The surface this binder covers runs along an exposed helix, round the loop that follows it, and onto the edge of a strand. It belongs to a bacterial response regulatory domain-containing protein, and the binder is a nanobody of 121 residues. Every structure and every change in binding here is a computer's prediction, and none has been observed in an experiment.

Here is the target: MSDTSSIRILTVDDHKMFREGLAMVLATQPDMDLVAQATNGREAIQQFRQHRPDITLMDLQMPEMNGLQAMVAIRKEFPDAKIIILTTYESDVGDALKLGARAYLLKTQLDKELLGTIRAVQAGPGS

And here is the starting nanobody: QVQLVESGGGLVQAGGSLRLSCAASGYTDGISYVGWFRQAPGKEREGVAAMDMNIPLTLYADSVKGRFTISRDKGKNTVYLQMDSLKPEDTATYYCAAIVKYPDGSFERQWGQGTQVTVSS

Computed backbone of the complex, before any changes:
Amino acid sequence: MSDTSSIRILTVDDHKMFREGLAMVLATQPDMDLVAQATNGREAIQQFRQHRPDITLMDLQMPEMNGLQAMVAIRKEFPDAKIIILTTYESDVGDALKLGARAYLLKTQLDKELLGTIRAVQAGPGS
Amino acid sequence: QVQLVESGGGLVQAGGSLRLSCAASGYTDGISYVGWFRQAPGKEREGVAAMDMNIPLTLYADSVKGRFTISRDKGKNTVYLQMDSLKPEDTATYYCAAIVKYPDGSFERQWGQGTQVTVSS
């Protein structure tokens, strides 16, 4: 059994294959536990309330309630929520950071940047 | 309420092969992913290989690609790690773990007890 605390992670994305890919990456990390998945913004809020994850990976582009709307709703209820925005387009980054995202990642950078970003956000501000 | 039992570890010469088994019992219908991990003395536990139990998706650590193969039986109750071309740096305790999805949508990881693999030169 692992003796160290695991980082409890909620993933939010409306694309099944992307969610499965994230789950597989997390499954190879002994210090990270996927605790729930959500497929839209309303479900993300519900799953956050239920599981109180350490880190939420939030896709930006989702139909109806997008990731920014979901993040704002979560942070209104849970001001300390640590949310990493995942996006295809860099043009949305300014809004995400202004509204309180702890980090953003382009989906093209996940293979190199995801795990380090999760660990950095969990550890808190270094600067 | 998933139980995992590893077997197949032992002592083997460099260049040799071993096949590890991870037998699952209990609530096996919820098992969504299975992974193999290893931990050498004084080192952090690291992922070695993982398999999605519902679609044909696998993932390997760079250090074992081409040498190790994760697979399962038809019943999905046993997952294997075939380890070929073993090197002394593969010496470690090997663990399997299952990520189990429950009806309320939550996931939990369940670990096996571990089995020792020792590769001598």
């Amino acid at each position: 059994m692992s003796d160290t605390s695991s980082i409890r992670i909620l993933t939010v994305d409306d694309h099944k294959m992307f969610r499965e890919g994230l789950a597989m990456v997390l499954a190879t990390q002994p210090d990270m536990d996927l605790v729930a998945q959500a497929t839209n913004g309303r479900e993300a809020i519900q799953q956050f309330r239920q599981h109180r994850p350490d880190i939420t990976l939030m896709d930006l582009q989702m139909p109806e309630m997008n990731g920014l709307q979901a993040m704002v709703a979560i942070r209104k209820e849970f001001p300390d929520a640590k949310i990493i925005i995942l996006t295809t387009y860099e043009s949305d980054v300014g809004d995400a950071l202004k509204l309180g995202a702890r980090a953003y990642l382009l989906k093209t950078q996940l293979d190199k940047e995801l795990l380090g970003t999760i660990r950095a956000v969990q550890a808190g501000p270094g600067s | 309420q998933v139980q995992l039992v590893e077997s197949g570890g032992g002592l083997v010469q460099a260049g040799g092969s071993l096949r590890l088994s991870c037998a699952a019992s209990g609530y096996t219908d919820g098992i969504s992913y299975v992974g193999w991990f290893r931990q050498a003395p004084g080192k952090e536990r690291e992922g070695v290989a993982a398999m999605d139990m519902n679609i044909p998706l696998t993932l390997y650590a760079d250090s074992v690609k081409g040498r190790f193969t994760i697979s399962r039986d038809k019943g999905k109750n046993t997952v294997y790690l075939q380890m070929d071309s073993l090197k002394p740096e593969d010496t470690a305790t090997y663990y399997c773990a299952a990520i189990v999805k429950y009806p309320d949508g939550s996931f939990e990881r369940q670990w096996g007890q571990g089995t020792q693999v020792t590769v001598s030169s």

Residues are numbered sequentially along each chain, without any antibody numbering scheme. On the target, the helix presents Glu20 beside a hydrophobic stretch that includes Ala23 and Met24, the loop carries Pro30, and the strand edge runs from Met32 to Gln37. The nanobody meets the helix mainly with CDR1 and CDR2, Pro30 with its framework, and the strand with CDR3. Each variant is made from the best design so far, which I call the parent sequence.

We begin in CDR3 with R109Y. The binder's Arg109 forms a salt bridge with the target's Asp33 and hydrogen bonds to the backbone of Gln29 and Met32. This variant is predicted to bind far less tightly than the parent sequence. It finds no reliable position on the target, probably because tyrosine has neither the charge nor the spread of hydrogen-bond donors that arginine offers.

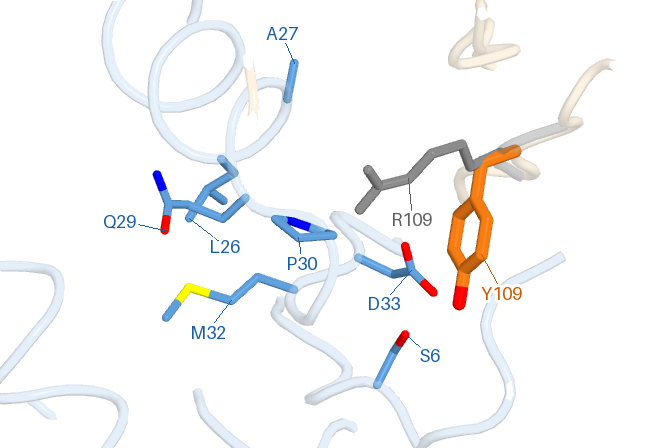
R109Y, overlaid on the parent's pose near target Gln29, Met32 and Asp33, with the old side chain gray, the new one orange and target residues blue. Here and below, any dashes link polar atoms that lie close in one sampled model; the discussion ignores those that don't recur across predictions.

Y33N/D52K moves us to the helix. The binder's Tyr33, in CDR1, hydrogen bonds to the target's Glu20 and rests against Ala23 and Met24, while its Asp52, in CDR2, puts a negative charge near that same glutamate. Predicted binding trails the parent's by a wide margin, and the arrangement of the complex becomes uncertain. Lysine might complement Glu20, but any such gain could be outweighed by its length or by losing the tyrosine ring.

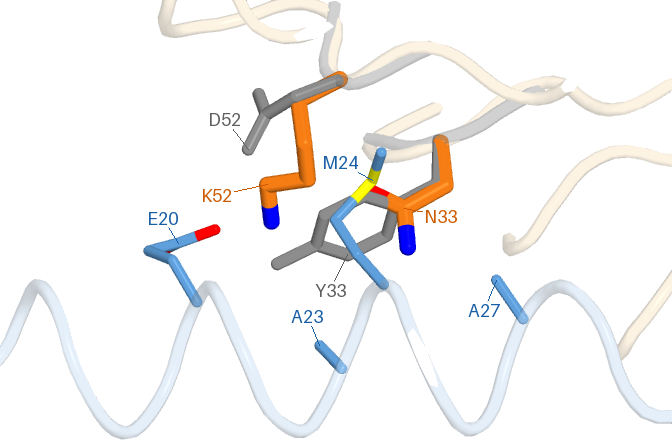
Y33N/D52K, overlaid on the parent's pose beside target Glu20, Ala23 and Met24.

D52L on its own replaces that aspartate near the target's Glu20 with a neutral side chain. The computed effect is to reduce binding sharply, leaving no dependable docking. So removing a like charge is not enough. Leucine may be too bulky here, or too greasy to sit beside a carboxylate.

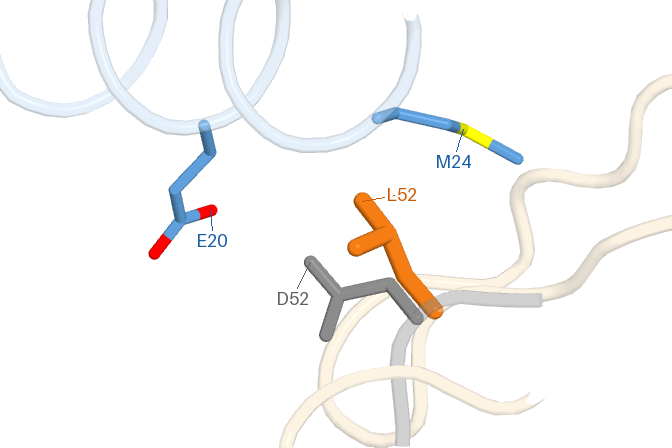
D52L, with target Glu20 and Met24.

With R109M we return to the arginine that pairs with the target's Asp33. Benchmarked against the parent sequence, this variant ranks far lower for predicted binding and has no settled pose. Methionine keeps much of arginine's reach and flexibility, which suggests that the charged tip is what matters.

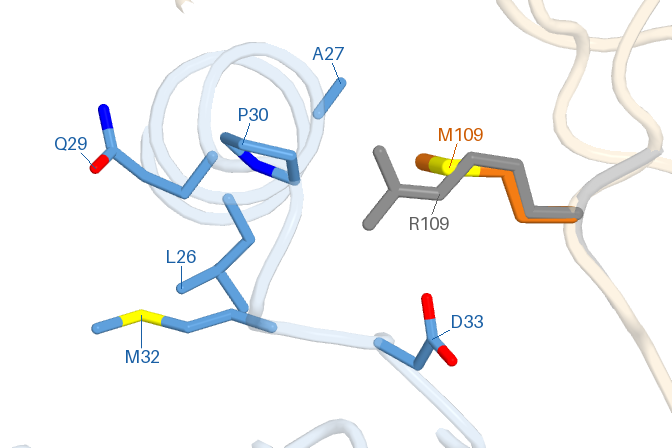
R109M, overlaid on the parent's pose near target Gln29, Met32 and Asp33.

Y33D/L57F changes two binder residues that lie against the target's Met24: Tyr33, which also bonds to Glu20, and Leu57 in CDR2. Set beside the parent, the prediction is much worse, with no trustworthy placement. An aspartate would bring another negative charge toward Glu20 and phenylalanine might crowd Met24, but we cannot apportion the blame.

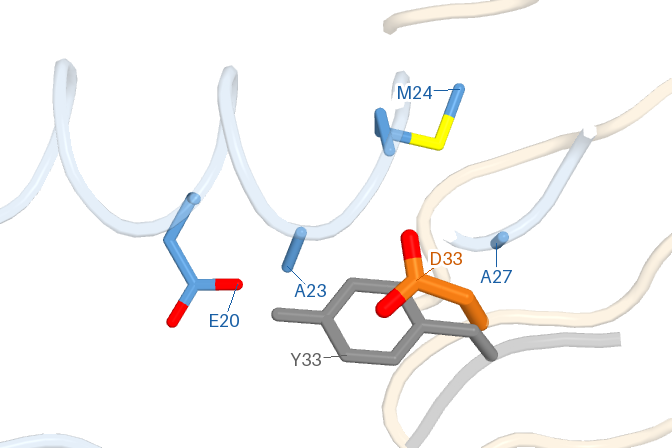
The Y33D swap, with target Glu20, Ala23, Met24 and Ala27.

L57I reshapes just the leucine that touches the target's Met24. The modelled complex holds about as tightly as the parent's. Isoleucine makes the same contact, so either of these similarly sized hydrophobic side chains seems to serve. The parent keeps its leucine.

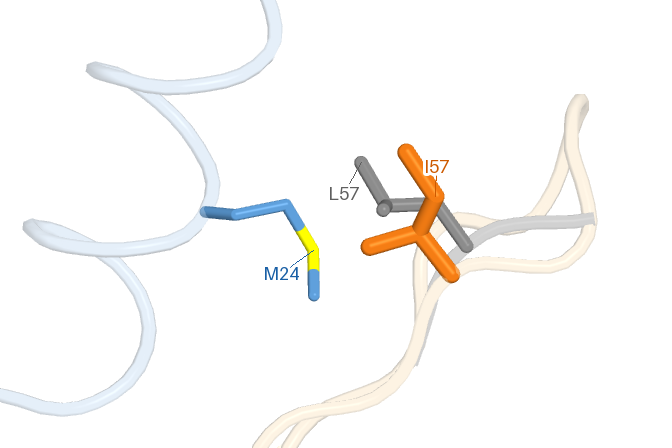
L57I, with target Met24.

S106A/R109L makes two swaps in CDR3. The binder's Ser106 only grazes the target's Val35 and His51, whereas Arg109 holds Asp33 and the nearby backbone. Expected binding falls far behind that of the parent sequence, and no clear docking emerges. The missing arginine could account for this, so we learn little about the alanine.

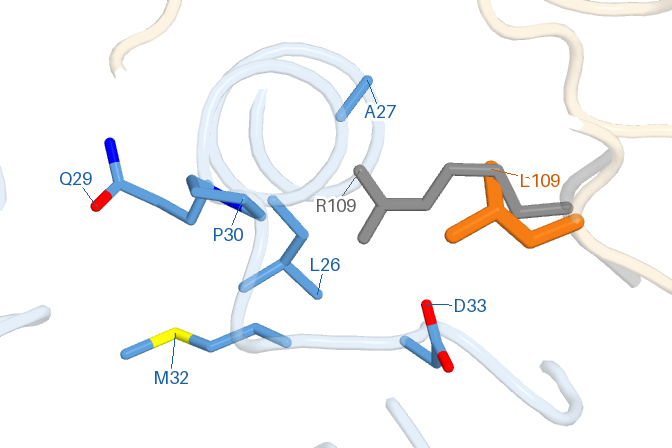
The R109L swap, overlaid on the parent's pose near target Gln29, Met32 and Asp33.

R109F puts an aromatic ring in place of the arginine and its bonds to the target's Gln29, Met32 and Asp33. What this does to predicted binding is reduce it greatly, and the nanobody's position is left in doubt. Bulk apparently cannot substitute where the partners are oxygen atoms in need of donors.

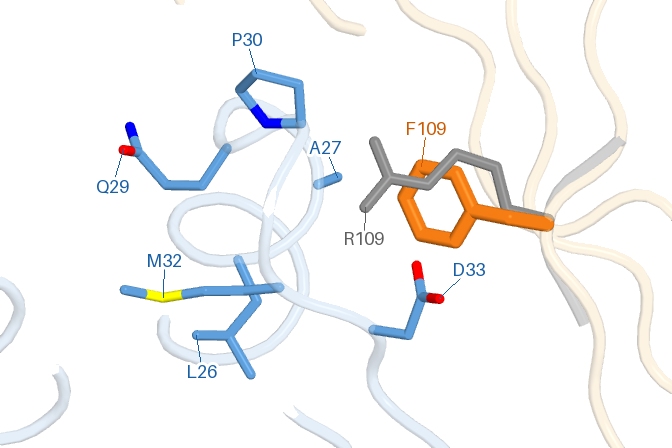
R109F, overlaid on the parent's pose near target Gln29, Met32 and Asp33.

L59F enlarges a CDR2 leucine that nestles against the target's Met24, Val25 and Thr28. In the calculation it ranks about level with the parent. Of those partners, the phenylalanine keeps only Thr28. Elsewhere, the binder's Tyr33 gains contact with Ala27 but loses its hydrogen bond to Glu20, and the binder's Ile55 parts from Met17. The ring seems to be accommodated by a rearrangement with no net benefit, and the swap is not kept.

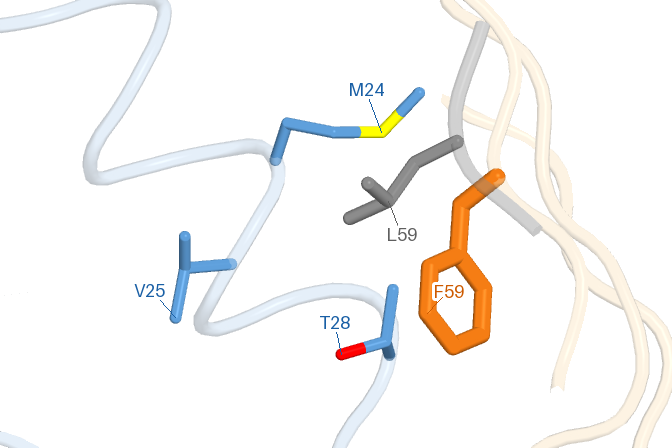
L59F, with target Met24, Val25 and Thr28.

Y33V/R109F alters both ends of the site, taking the binder's tyrosine from Glu20, Ala23 and Met24 and its arginine from the region around Asp33. Against the parent, the computed result is far worse, with no credible pose. R109F does that alone, so valine's effect stays hidden.

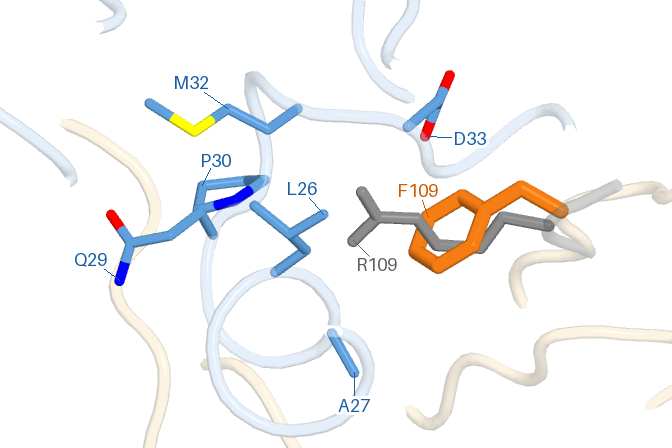
The R109F swap of this pair, overlaid on the parent's pose near target Gln29, Met32 and Asp33.

R109T offers a small polar side chain in place of the salt bridge to the target's Asp33. The variant is expected to bind much more weakly than the parent sequence, and cannot be placed with any assurance. Threonine can donate a hydrogen bond, but it is uncharged and presumably too short.

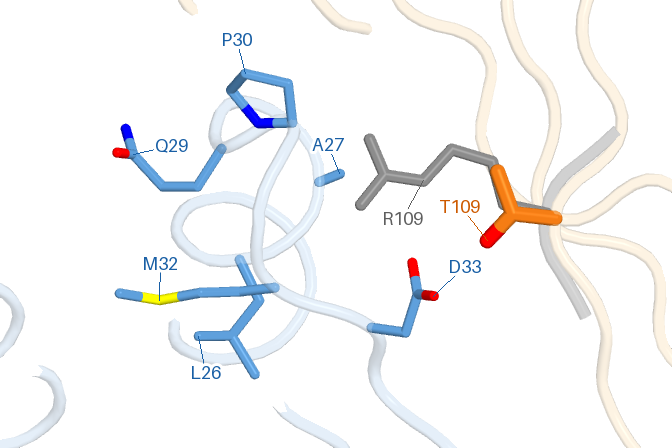
R109T, overlaid on the parent's pose near target Gln29, Met32 and Asp33.

F107N/R109S replaces that arginine together with its CDR3 neighbour Phe107, which lies along the target's Leu34, Val35, Ala36 and Gln37 and makes a backbone-to-backbone hydrogen bond with Val35. Modelled binding lags far behind the parent's, and the docking is unresolved. Asparagine could keep a backbone bond while covering less of the strand, but with the arginine also gone we cannot isolate its cost.

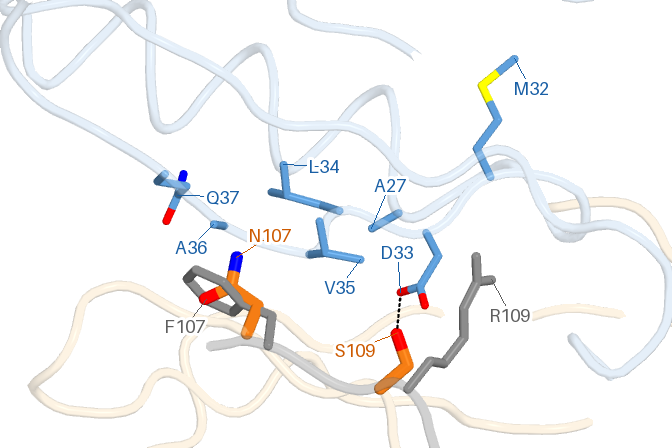
F107N/R109S, with the target strand from Met32 to Gln37.

R109H asks histidine to take over arginine's bonds to the target's Asp33 and backbone. The predicted effect is a steep loss of binding, with no well-defined complex. Histidine has nitrogen donors, but it is shorter and mostly neutral at physiological pH, which likely makes it a poor stand-in.

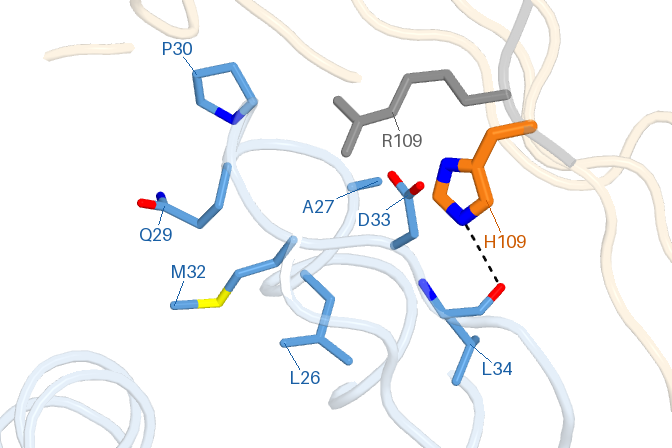
R109H, with target Gln29, Met32 and Asp33.

D104E/E108I changes two acidic residues in CDR3. The binder's Asp104 just brushes the target's Gln50, and its Glu108 has no consistent partner on the target. Benchmarked against the parent, this variant ranks far higher for predicted binding, and it becomes the new parent sequence.

Glu104 still only brushes Gln50, and Ile108 makes no lasting contact, so their contacts do not explain the gain. Isoleucine favors an extended backbone and might steady the stretch between Phe107 and Arg109, and losing a negative charge might help near an acidic surface. Both ideas are conjecture, and neither swap is tested alone.

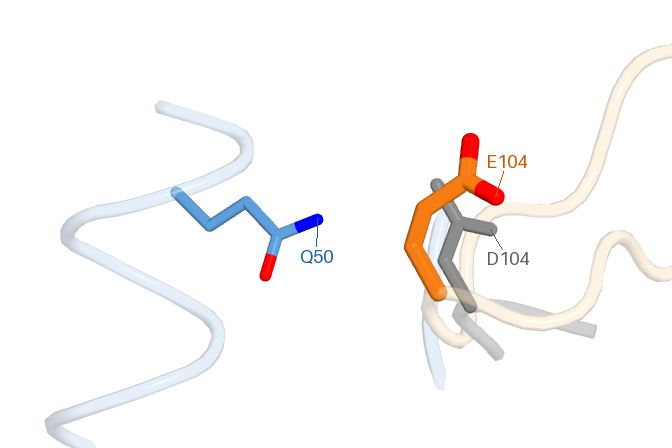
The D104E swap, with target Gln50.

Now R109T is made in this new parent, where the arginine leans on the target's Pro30 as well as bonding to Gln29, Met32 and Asp33. The computed comparison comes out far worse, again without a reliable pose. Whatever the two retained swaps contribute, it does not appear to make the arginine dispensable.

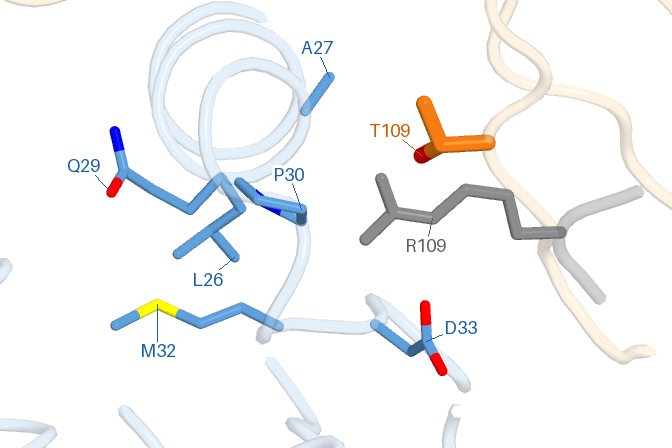
R109T, with target Gln29, Pro30, Met32 and Asp33.

S106D adds a charge at the binder's Ser106, which in the current parent sits against the target's His51. The complex is predicted to be less tight than the parent's. Aspartate still touches His51, so no lost contact explains the drop. Perhaps the carboxylate gives up some water without gaining a strong partner in return.

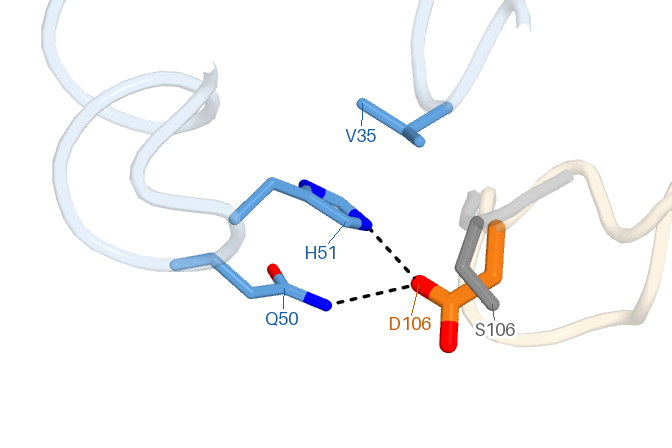
S106D, with target Val35, Gln50 and His51.

Y33D/F107R exchanges two of the binder's aromatic residues for charged ones: Tyr33, on the target's Glu20, Ala23 and Met24, and Phe107, along Leu34 to Gln37. Predicted binding falls well short of the parent sequence's, a large loss that leaves the docking uncertain. Charges probably suit these packing roles poorly, although either swap could be responsible.

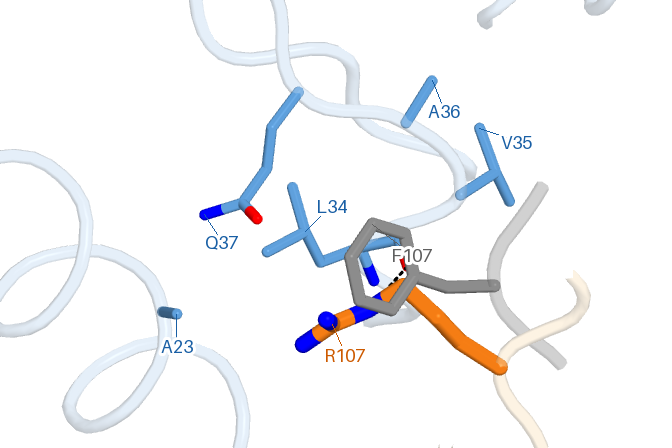
The F107R swap, with target Leu34, Val35, Ala36 and Gln37.

D52S revisits the binder aspartate that sits close to the like charge of the target's Glu20. The modelled effect is to improve binding over the parent, and the swap is kept. Serine hydrogen bonds to Glu20 and touches Met24, while the binder's Asn54 now both bonds to Glu20 and rests against it. Leucine also removes the charge yet fares badly, so the likely advantage is that serine is small and gives the glutamate a donor.

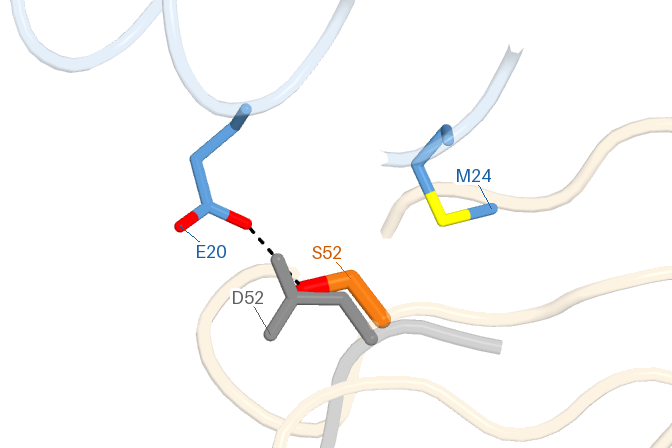
D52S, with target Glu20 and Met24.

The best design overall therefore carries D52S/D104E/E108I. It is predicted to bind far better than the starting nanobody, with a confidently modelled interface.

Here is its sequence: QVQLVESGGGLVQAGGSLRLSCAASGYTDGISYVGWFRQAPGKEREGVAAMSMNIPLTLYADSVKGRFTISRDKGKNTVYLQMDSLKPEDTATYYCAAIVKYPEGSFIRQWGQGTQVTVSS

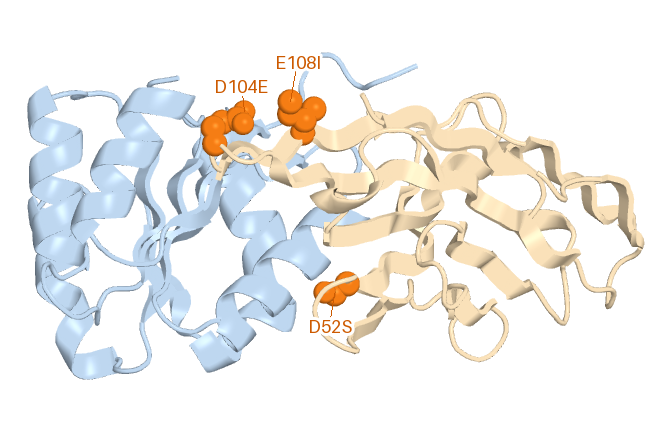
The whole final complex, with the target pale blue, the binder pale orange and the side chains that differ from the start as orange spheres.

So what does this target want? The predictions most clearly favor arginine at binder position 109, reaching the target's Asp33 and the backbone of Gln29, Pro30 and Met32. Every replacement tried there is strongly disfavored, though lysine is untested. Around the target's Glu20 they favor neutral hydrogen-bond donors, supplied by the binder's Tyr33, Ser52 and Asn54, with position 52 best kept small and polar.

The rest of the modelled interface is largely hydrophobic. The binder's Ile55, Leu57, Leu59 and Ile99 cover the helix, with some latitude at 57 and 59, and its framework Phe37, Arg45 and Trp111 gather around the target's Pro30. Its Phe107 lies along the strand. That ring and Tyr33 look worth keeping, although neither is ever changed alone.

The predictions also favor Glu104 and Ile108 as a pair, a reminder that residues with little direct contact can matter. What they advise against is giving up Arg109, placing an acid or a bulky greasy group at position 52, and putting aspartate at 106 beside the target's His51.